An aspartate, followed directly by a tyrosine, sits in a loop at the binding site of the target, a DUF4920 domain-containing protein from Cytophagales. The binder is a helical miniprotein of 64 residues. All structures and effects described here come from computational prediction, and none has been confirmed by experiment.

Target sequence: MRKLFYIGISALLLTACQQKEVKNEQAVVAEEAVYESFGATISDDQAAPVAELIAMPGDSAYTKVRGTIVEVCQAKGCWMKLDLGNNETMRVTFKDYGFFVPKDAKGREVVIEGVALKSLTPVEELQHYAKDAGKTAEEIAAIIEPVQELSFEAVGVLMR

Starting binder sequence: QNYLSPEEQKEFKYYYEKVKKDPEMRRIMREMGKKIERAKKRGNAKLVRELLRKLLPTMKKFAQ

Modelled complex:
Amino acid sequence: MRKLFYIGISALLLTACQQKEVKNEQAVVAEEAVYESFGATISDDQAAPVAELIAMPGDSAYTKVRGTIVEVCQAKGCWMKLDLGNNETMRVTFKDYGFFVPKDAKGREVVIEGVALKSLTPVEELQHYAKDAGKTAEEIAAIIEPVQELSFEAVGVLMR
Amino acid sequence: QNYLSPEEQKEFKYYYEKVKKDPEMRRIMREMGKKIERAKKRGNAKLVRELLRKLLPTMKKFAQ
Repeated sequence: MRKLFYIGISALLLTACQQKEVKNEQAVVAEEAVYESFGATISDDQAAPVAELIAMPGDSAYTKVRGTIVEVCQAKGCWMKLDLGNNETMRVTFKDYGFFVPKDAKGREVVIEGVALKSLTPVEELQHYAKDAGKTAEEIAAIIEPVQELSFEAVGVLMR
Repeated sequence: QNYLSPEEQKEFKYYYEKVKKDPEMRRIMREMGKKIERAKKRGNAKLVRELLRKLLPTMKKFAQ
């Protein structure tokens, strides 16, 4: 340790609190390296904030985004939802359901790579979902308009 | 057409019966079923087999 406050000895090497110099390089590098990986191997290079997908041109794009998990499927981790801001979320599924994520991943940061999709779910399909979820006949009959949703099918996930 | 071997078909039926009432498995089956039907209409038997074979370990996971 060698810091500006020393005169003599080991000193001239600036550190301490400062300790820093070098410190800081290694610490910075170490902090950036820790991810748990799921699915295909991906990198975190050039991941855009997930909220940018709201303004995505066209109906689909292969892309890489980063965000925060706000909900995970409690059955087997077969989907998750990322925060889009403004109380909106994006449902993320995994390529051909070939891998899942831990059920306790809520609040963790992710990088995902795959296909972002803006899709229109027709009324008939929404009613099938409601029936499978145990909704009443009145609740199912109230579904009269299709829903446009932003979703993502990930080929790979980095999670920390 | 028989996309799976007899052994695979038997195993598929066994696990399907165990998991068919799970709401998330129903959603997975519907979504994968759409992919499988598109592959069948295009005559892509290789993709049909691949997708069916991906469903089997998924069903096993839900049966645990």

In the starting model, the binder's second and third helices flank this loop. Binder Lys35 and Lys54 form salt bridges with target Asp96, while binder Ile28, Glu31 and Met32 gather around target Tyr97. Binder Glu24 meets a second target loop at Cys73 to Trp79, and binder Lys61 and Phe62 rest against target Lys76 and Phe100. Each variant carries replacements in the binder and is compared with the parent, the best design up to that point.

With the starting design as the parent, M32Q, K61R and Q64I together lower predicted affinity. In the parent, binder Met32 lies against target Asp96 and Tyr97, binder Lys61 touches target Phe100 and makes a backbone hydrogen bond to target Lys76, and binder Gln64 only grazes that lysine. The variant cannot be placed reliably on the target, and no single replacement can be blamed.

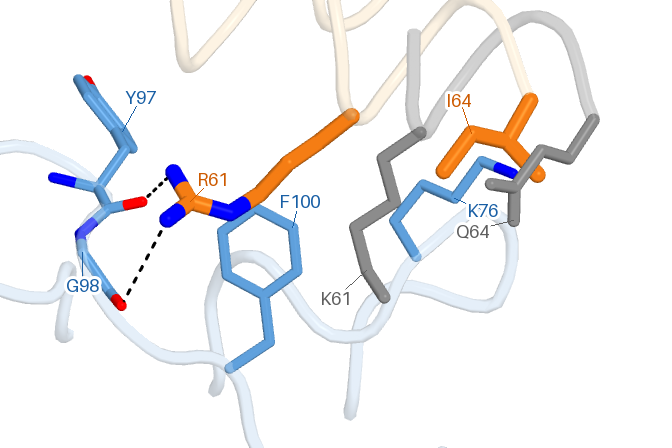
K61R and Q64I near target Lys76, Tyr97 and Phe100, with old side chains in gray, new ones in orange and target residues in blue. These views use one predicted model apiece and draw its polar contacts as dashes; the discussion ignores those that don't recur across predictions.

In the R27D, I28A and K35Y variant, modelled binding is far weaker than in the parent. All three lie in the second helix, where Arg27 touches target Arg91 despite their like charges, Ile28 covers target Cys78 and Tyr97, and Lys35 pairs with target Asp96 and Glu153. The new side chains give up nonpolar bulk and positive charge together, and the model finds no dependable binding arrangement.

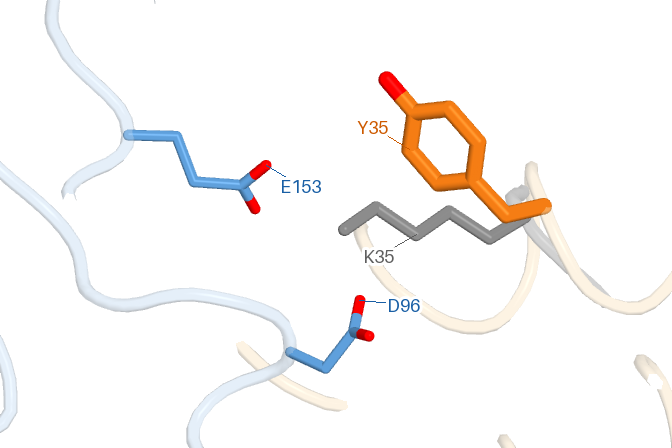
K35Y beside target Asp96 and Glu153, with the variant superimposed on the parent's pose.

The F62N variant is predicted to be a far worse binder than the parent. Phe62, near the end of the binder's third helix, rests on target Lys76 and Phe100. A small polar amide probably cannot reproduce the phenyl ring's fit against a lysine's hydrocarbon stem and another ring, although the variant's own contacts are uncertain.

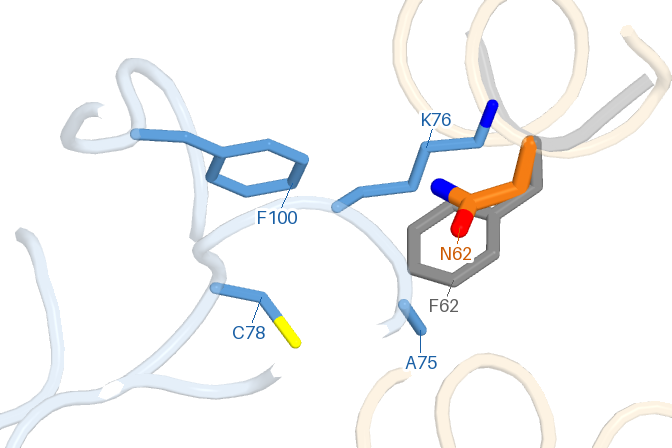
F62N near target Lys76 and Phe100, with the variant overlaid on the parent's pose.

Relative to the parent, E31M lowers computed affinity. Glu31, in the binder's second helix, forms a salt bridge with target Arg91 and both touches and hydrogen-bonds to target Tyr97. The variant's placement is unresolved, but methionine has no carboxylate, so lost polar pairing is a plausible cause.

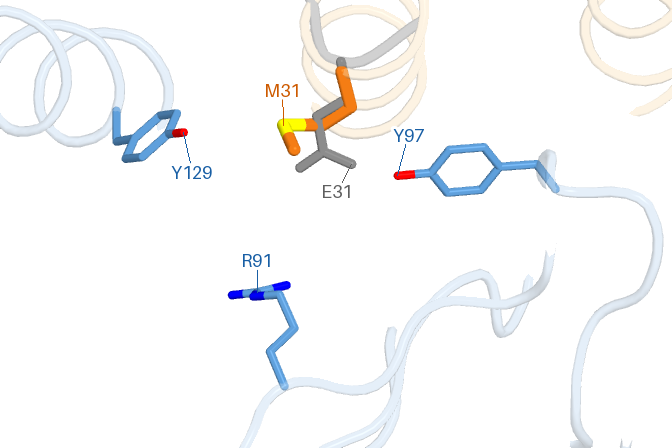
E31M with target Arg91, Tyr97 and Tyr129.

With K54Y, the predicted association is far weaker than the parent's. Lys54, in the binder's third helix, lies along target Asp96 and forms a salt bridge with it. Tyrosine removes the charge and puts a rigid, bulky ring beside the target loop, which may not accommodate it. No trustworthy model of this complex emerges.

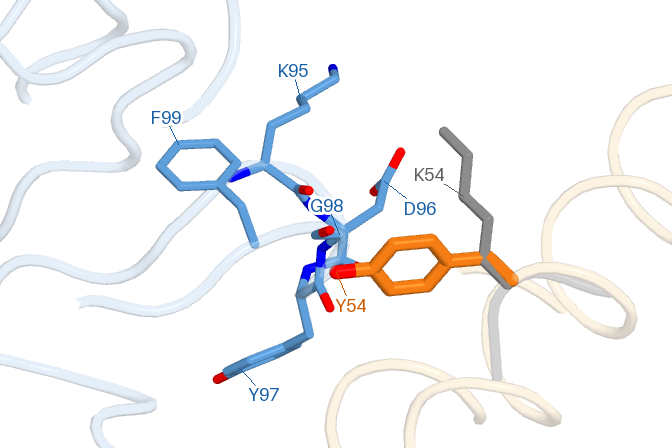
K54Y beside target Lys95 to Phe99, with the variant superimposed on the parent's pose.

The K54G variant is modelled as about as good a binder as the parent, which is retained. Glycine gives up the salt bridge to target Asp96 and makes no lasting contact of its own. The bridge therefore appears dispensable, suggesting that tyrosine's cost comes from its ring more than from the missing charge.

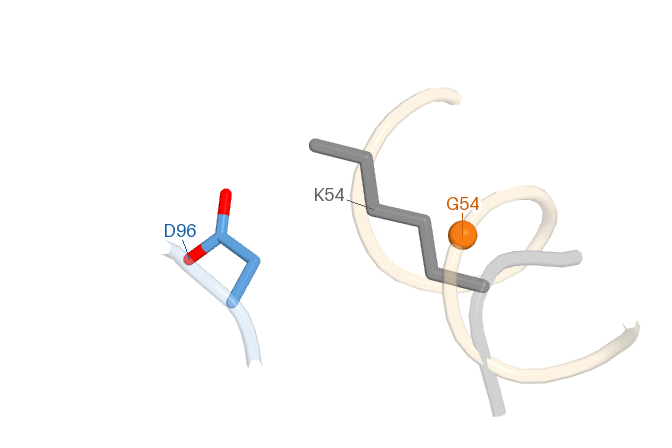
K54G next to target Asp96.

Against the same baseline, R26I, R30L and M32V sharply lower predicted affinity. Binder Arg26 and Arg30 have no consistent target contacts, whereas Met32, on the same helix, meets target Asp96 and Tyr97. Valine is shorter than methionine and less suited to a helix, but two surface charges vanish as well. With no reliable placement, these effects cannot be separated.

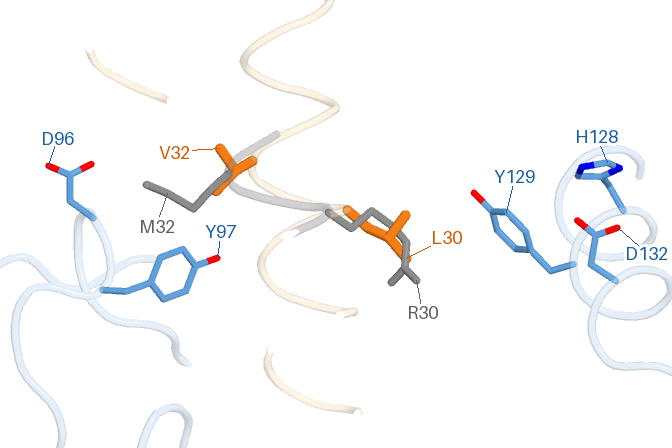
M32V and R30L with target Asp96, Tyr97, His128, Tyr129 and Asp132.

In the K35N variant, computed binding is far weaker than in the parent. Binder Lys35 bridges the carboxylates of target Asp96 and Glu153, and asparagine has neither the length nor the charge to do so. The variant has no well-defined position on the target, consistent with this lysine acting as an anchor.

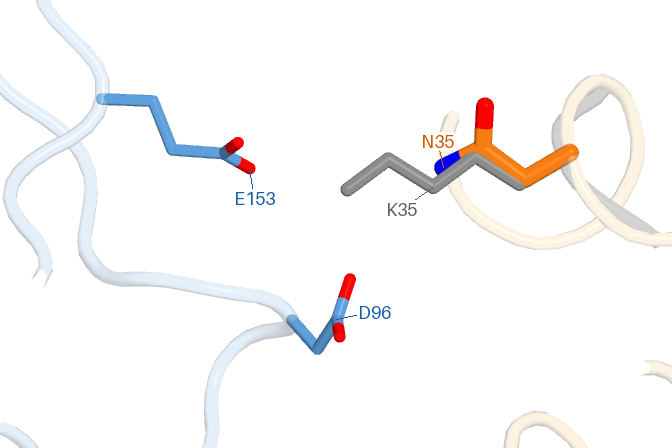
K35N near target Asp96 and Glu153, with the variant overlaid on the parent's pose.

The M32L variant is expected to be a worse binder than the parent. Leucine keeps the position nonpolar, yet the complex no longer models convincingly. The unbranched, flexible chain of binder Met32 may follow the surface of target Asp96 and Tyr97 more closely than a branched one can.

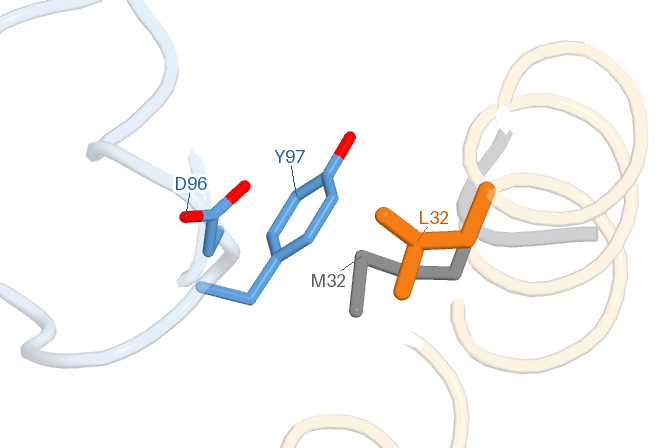
M32L against target Asp96 and Tyr97.

Measured against the parent's prediction, R26D, F62Y and Q64K greatly lower affinity. Binder Arg26 makes no regular target contact and binder Gln64 only brushes target Lys76, so the hydroxyl added to binder Phe62 is the most direct change to the interface. The variant's placement is uncertain, however, and the group alone cannot identify the cause.

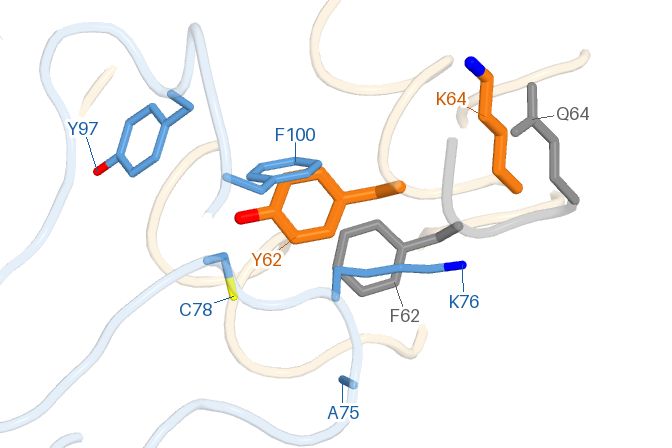
F62Y and Q64K near target Lys76, Cys78, Tyr97 and Phe100.

With F62Y alone, modelled binding is far weaker than in the parent. This replacement is thus enough to produce a large loss without the other two. The new contacts are unresolved, but the space beside target Lys76 and Phe100 may offer the hydroxyl neither room nor a partner.

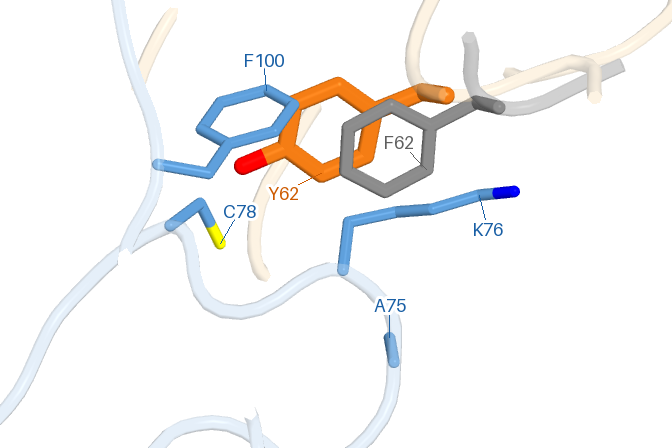
F62Y with target Ala75, Lys76, Cys78 and Phe100.

The F62H variant is predicted to be a far worse binder than the parent. Histidine keeps a flat ring, though a smaller and more polar one, and yields no dependable complex. Together with asparagine and tyrosine, it suggests that target Lys76 and Phe100 favor a wholly nonpolar ring of phenylalanine's size.

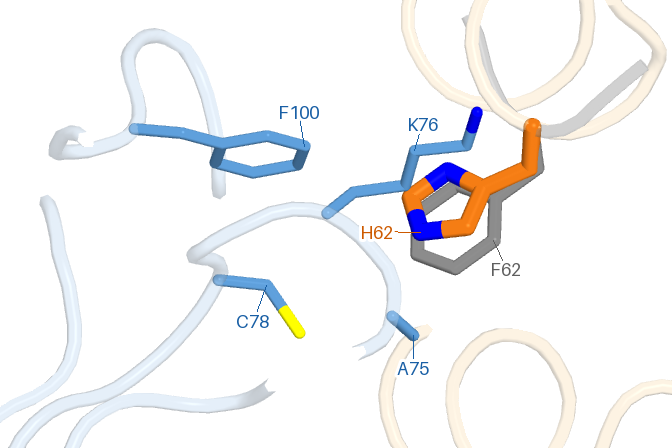
F62H near target Lys76 and Phe100, with the variant superimposed on the parent's pose.

Relative to the parent, E24D raises predicted affinity, and this variant becomes the new parent. The shorter acid in the binder's second helix keeps the hydrogen bond to target Trp79 and the contacts with target Cys73 and Cys78, but leaves target Ala75. Binder Pro23 and Arg26 now reach target Asp132, while binder Glu31 loses its packing against target Tyr97. The gain may reflect a small resettling of the helix.

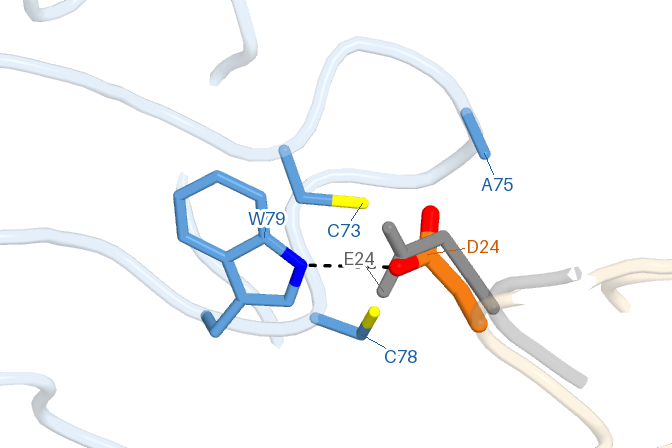
E24D with target Cys73, Ala75, Cys78 and Trp79.

In the L47R variant, computed binding is far stronger than in the parent, and the replacement is carried forward. Leu47, in the binder's third helix, has no persistent target contact, whereas arginine reaches target Asp96 and forms a salt bridge. Binder Glu31 and Leu51 also settle against target Tyr97 and Asp96, respectively. The new charge pair probably drives the gain, which comes even though binder Glu50 now lies near the like-charged aspartate.

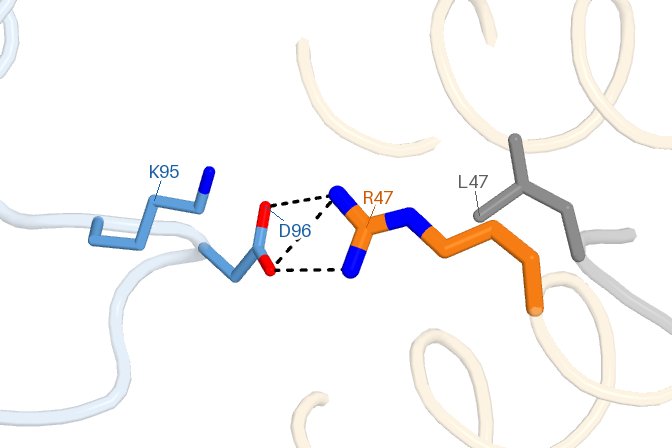
L47R beside target Lys95 and Asp96.

The D24E, E37K and T58N variant is predicted to be a better binder than the parent, and succeeds it. The restored binder Glu24 touches target Cys73, Ala75 and Trp79 in place of Cys78, keeping the hydrogen bond to Trp79. Binder Asn58, like threonine before it, hydrogen-bonds to the backbone of target Tyr97, and binder position 37 stays clear of the target. The binder also shifts, so the gain belongs to the set as a whole.

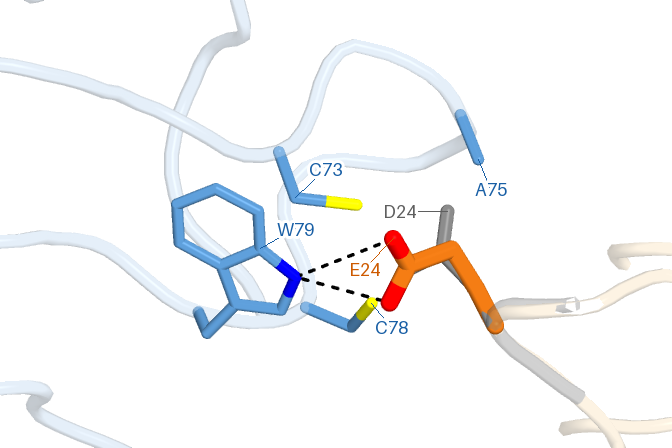
D24E with target Cys73, Ala75, Cys78 and Trp79, with the old binder overlaid on the new pose.

With this new parent as the baseline, L56M lowers modelled affinity. Leu56, in the binder's third helix, only skims target Leu12. Methionine makes no sustained contact, and the binder moves. So marginal a contact does not readily explain the loss.

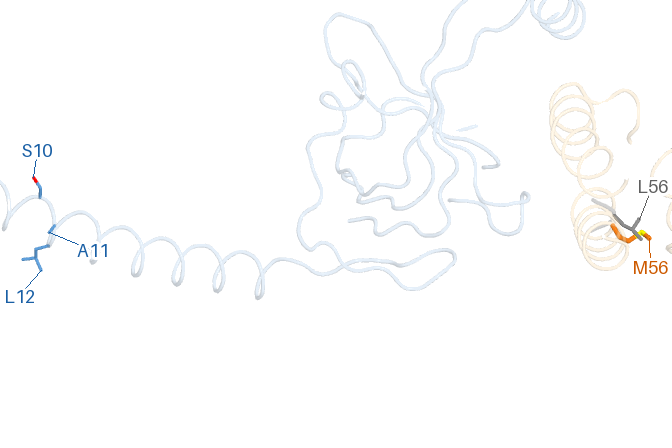
L56M near target Ser10, Ala11 and Leu12.

In the K54I variant, predicted binding is about as strong as in the parent, which stays in place. Isoleucine still touches target Asp96 but forms no salt bridge. The binder shifts and its Glu50 is no longer close to that aspartate, which may offset the lost attraction. As with glycine, the charge at position 54 appears optional.

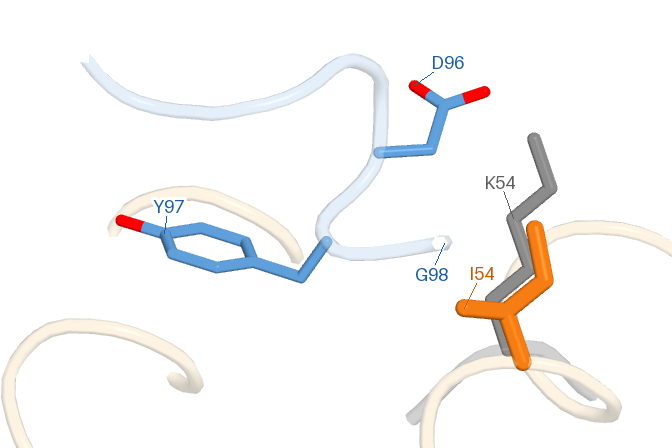
K54I with target Asp96, Tyr97 and Gly98.

The K41A variant is computed to be about as good a binder as the parent and is not adopted. Neither side chain at this position in the second helix engages the target. The binder shifts and its Arg30 comes to rest on target Tyr129, without evident benefit.

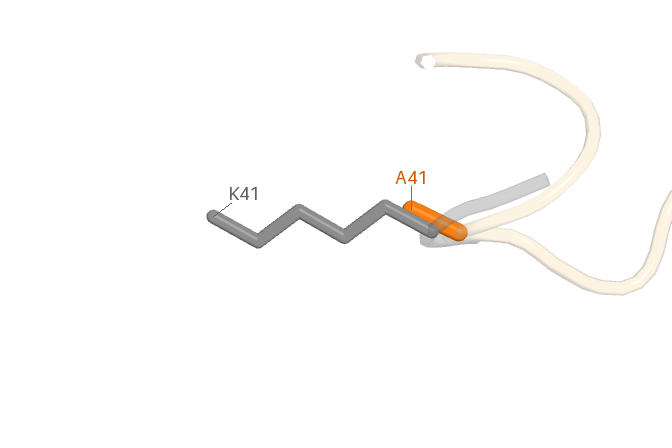
K41A, with no target residue close enough to be drawn.

Relative to the parent, E31D keeps predicted affinity near baseline and is not carried forward. Aspartate still touches and hydrogen-bonds to target Tyr97 but loses the salt bridge to target Arg91, and binder Arg27 also leaves that arginine as the binder shifts. Set beside E31M, this suggests that the polar link to the tyrosine matters more than the salt bridge.

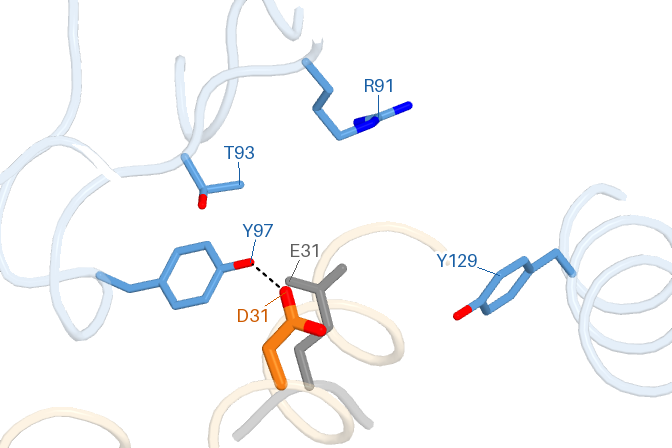
E31D with target Arg91, Thr93, Tyr97 and Tyr129.

The best design overall is the D24E, E37K and T58N variant, which differs from the start by E37K, L47R and T58N, since position 24 has returned to glutamate. It is predicted to bind far better than the starting design, and its interface is modelled with confidence.

Final binder sequence: QNYLSPEEQKEFKYYYEKVKKDPEMRRIMREMGKKIKRAKKRGNAKRVRELLRKLLPNMKKFAQ

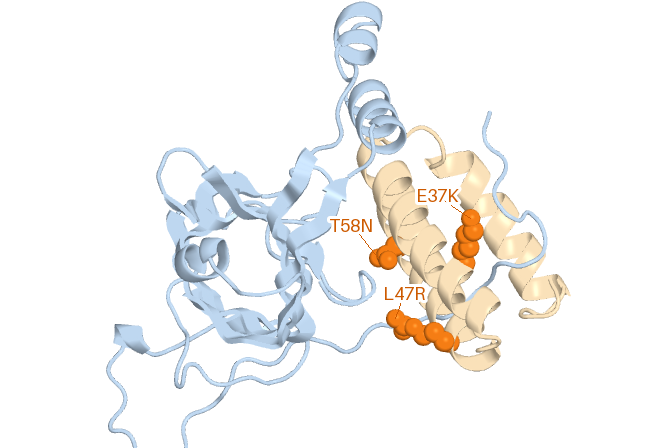
The final complex, with the target in pale blue, the binder in pale orange and side chains that differ from the start as orange spheres.

The predictions favor a binder that surrounds target Asp96 and Tyr97. Long, positively charged side chains suit the aspartate, namely lysine at binder position 35, which also reaches target Glu153, and arginine at position 47. The tyrosine is served by an acid of either length at binder position 31, methionine at 32 and a backbone hydrogen bond from threonine or asparagine at 58. Binder Ile28 also lies here but is never varied alone. At the neighboring loop, the models favor an acid at binder position 24 to hydrogen-bond with target Trp79, and phenylalanine at 62 against target Lys76 and Phe100.

Binder positions 41 and 54 appear more forgiving, although tyrosine at 54 is strongly disfavored. The predictions also argue against polar or hydroxylated substitutes for binder Phe62, a short neutral side chain at 35, branching at 32, and methionine at 31 or 56.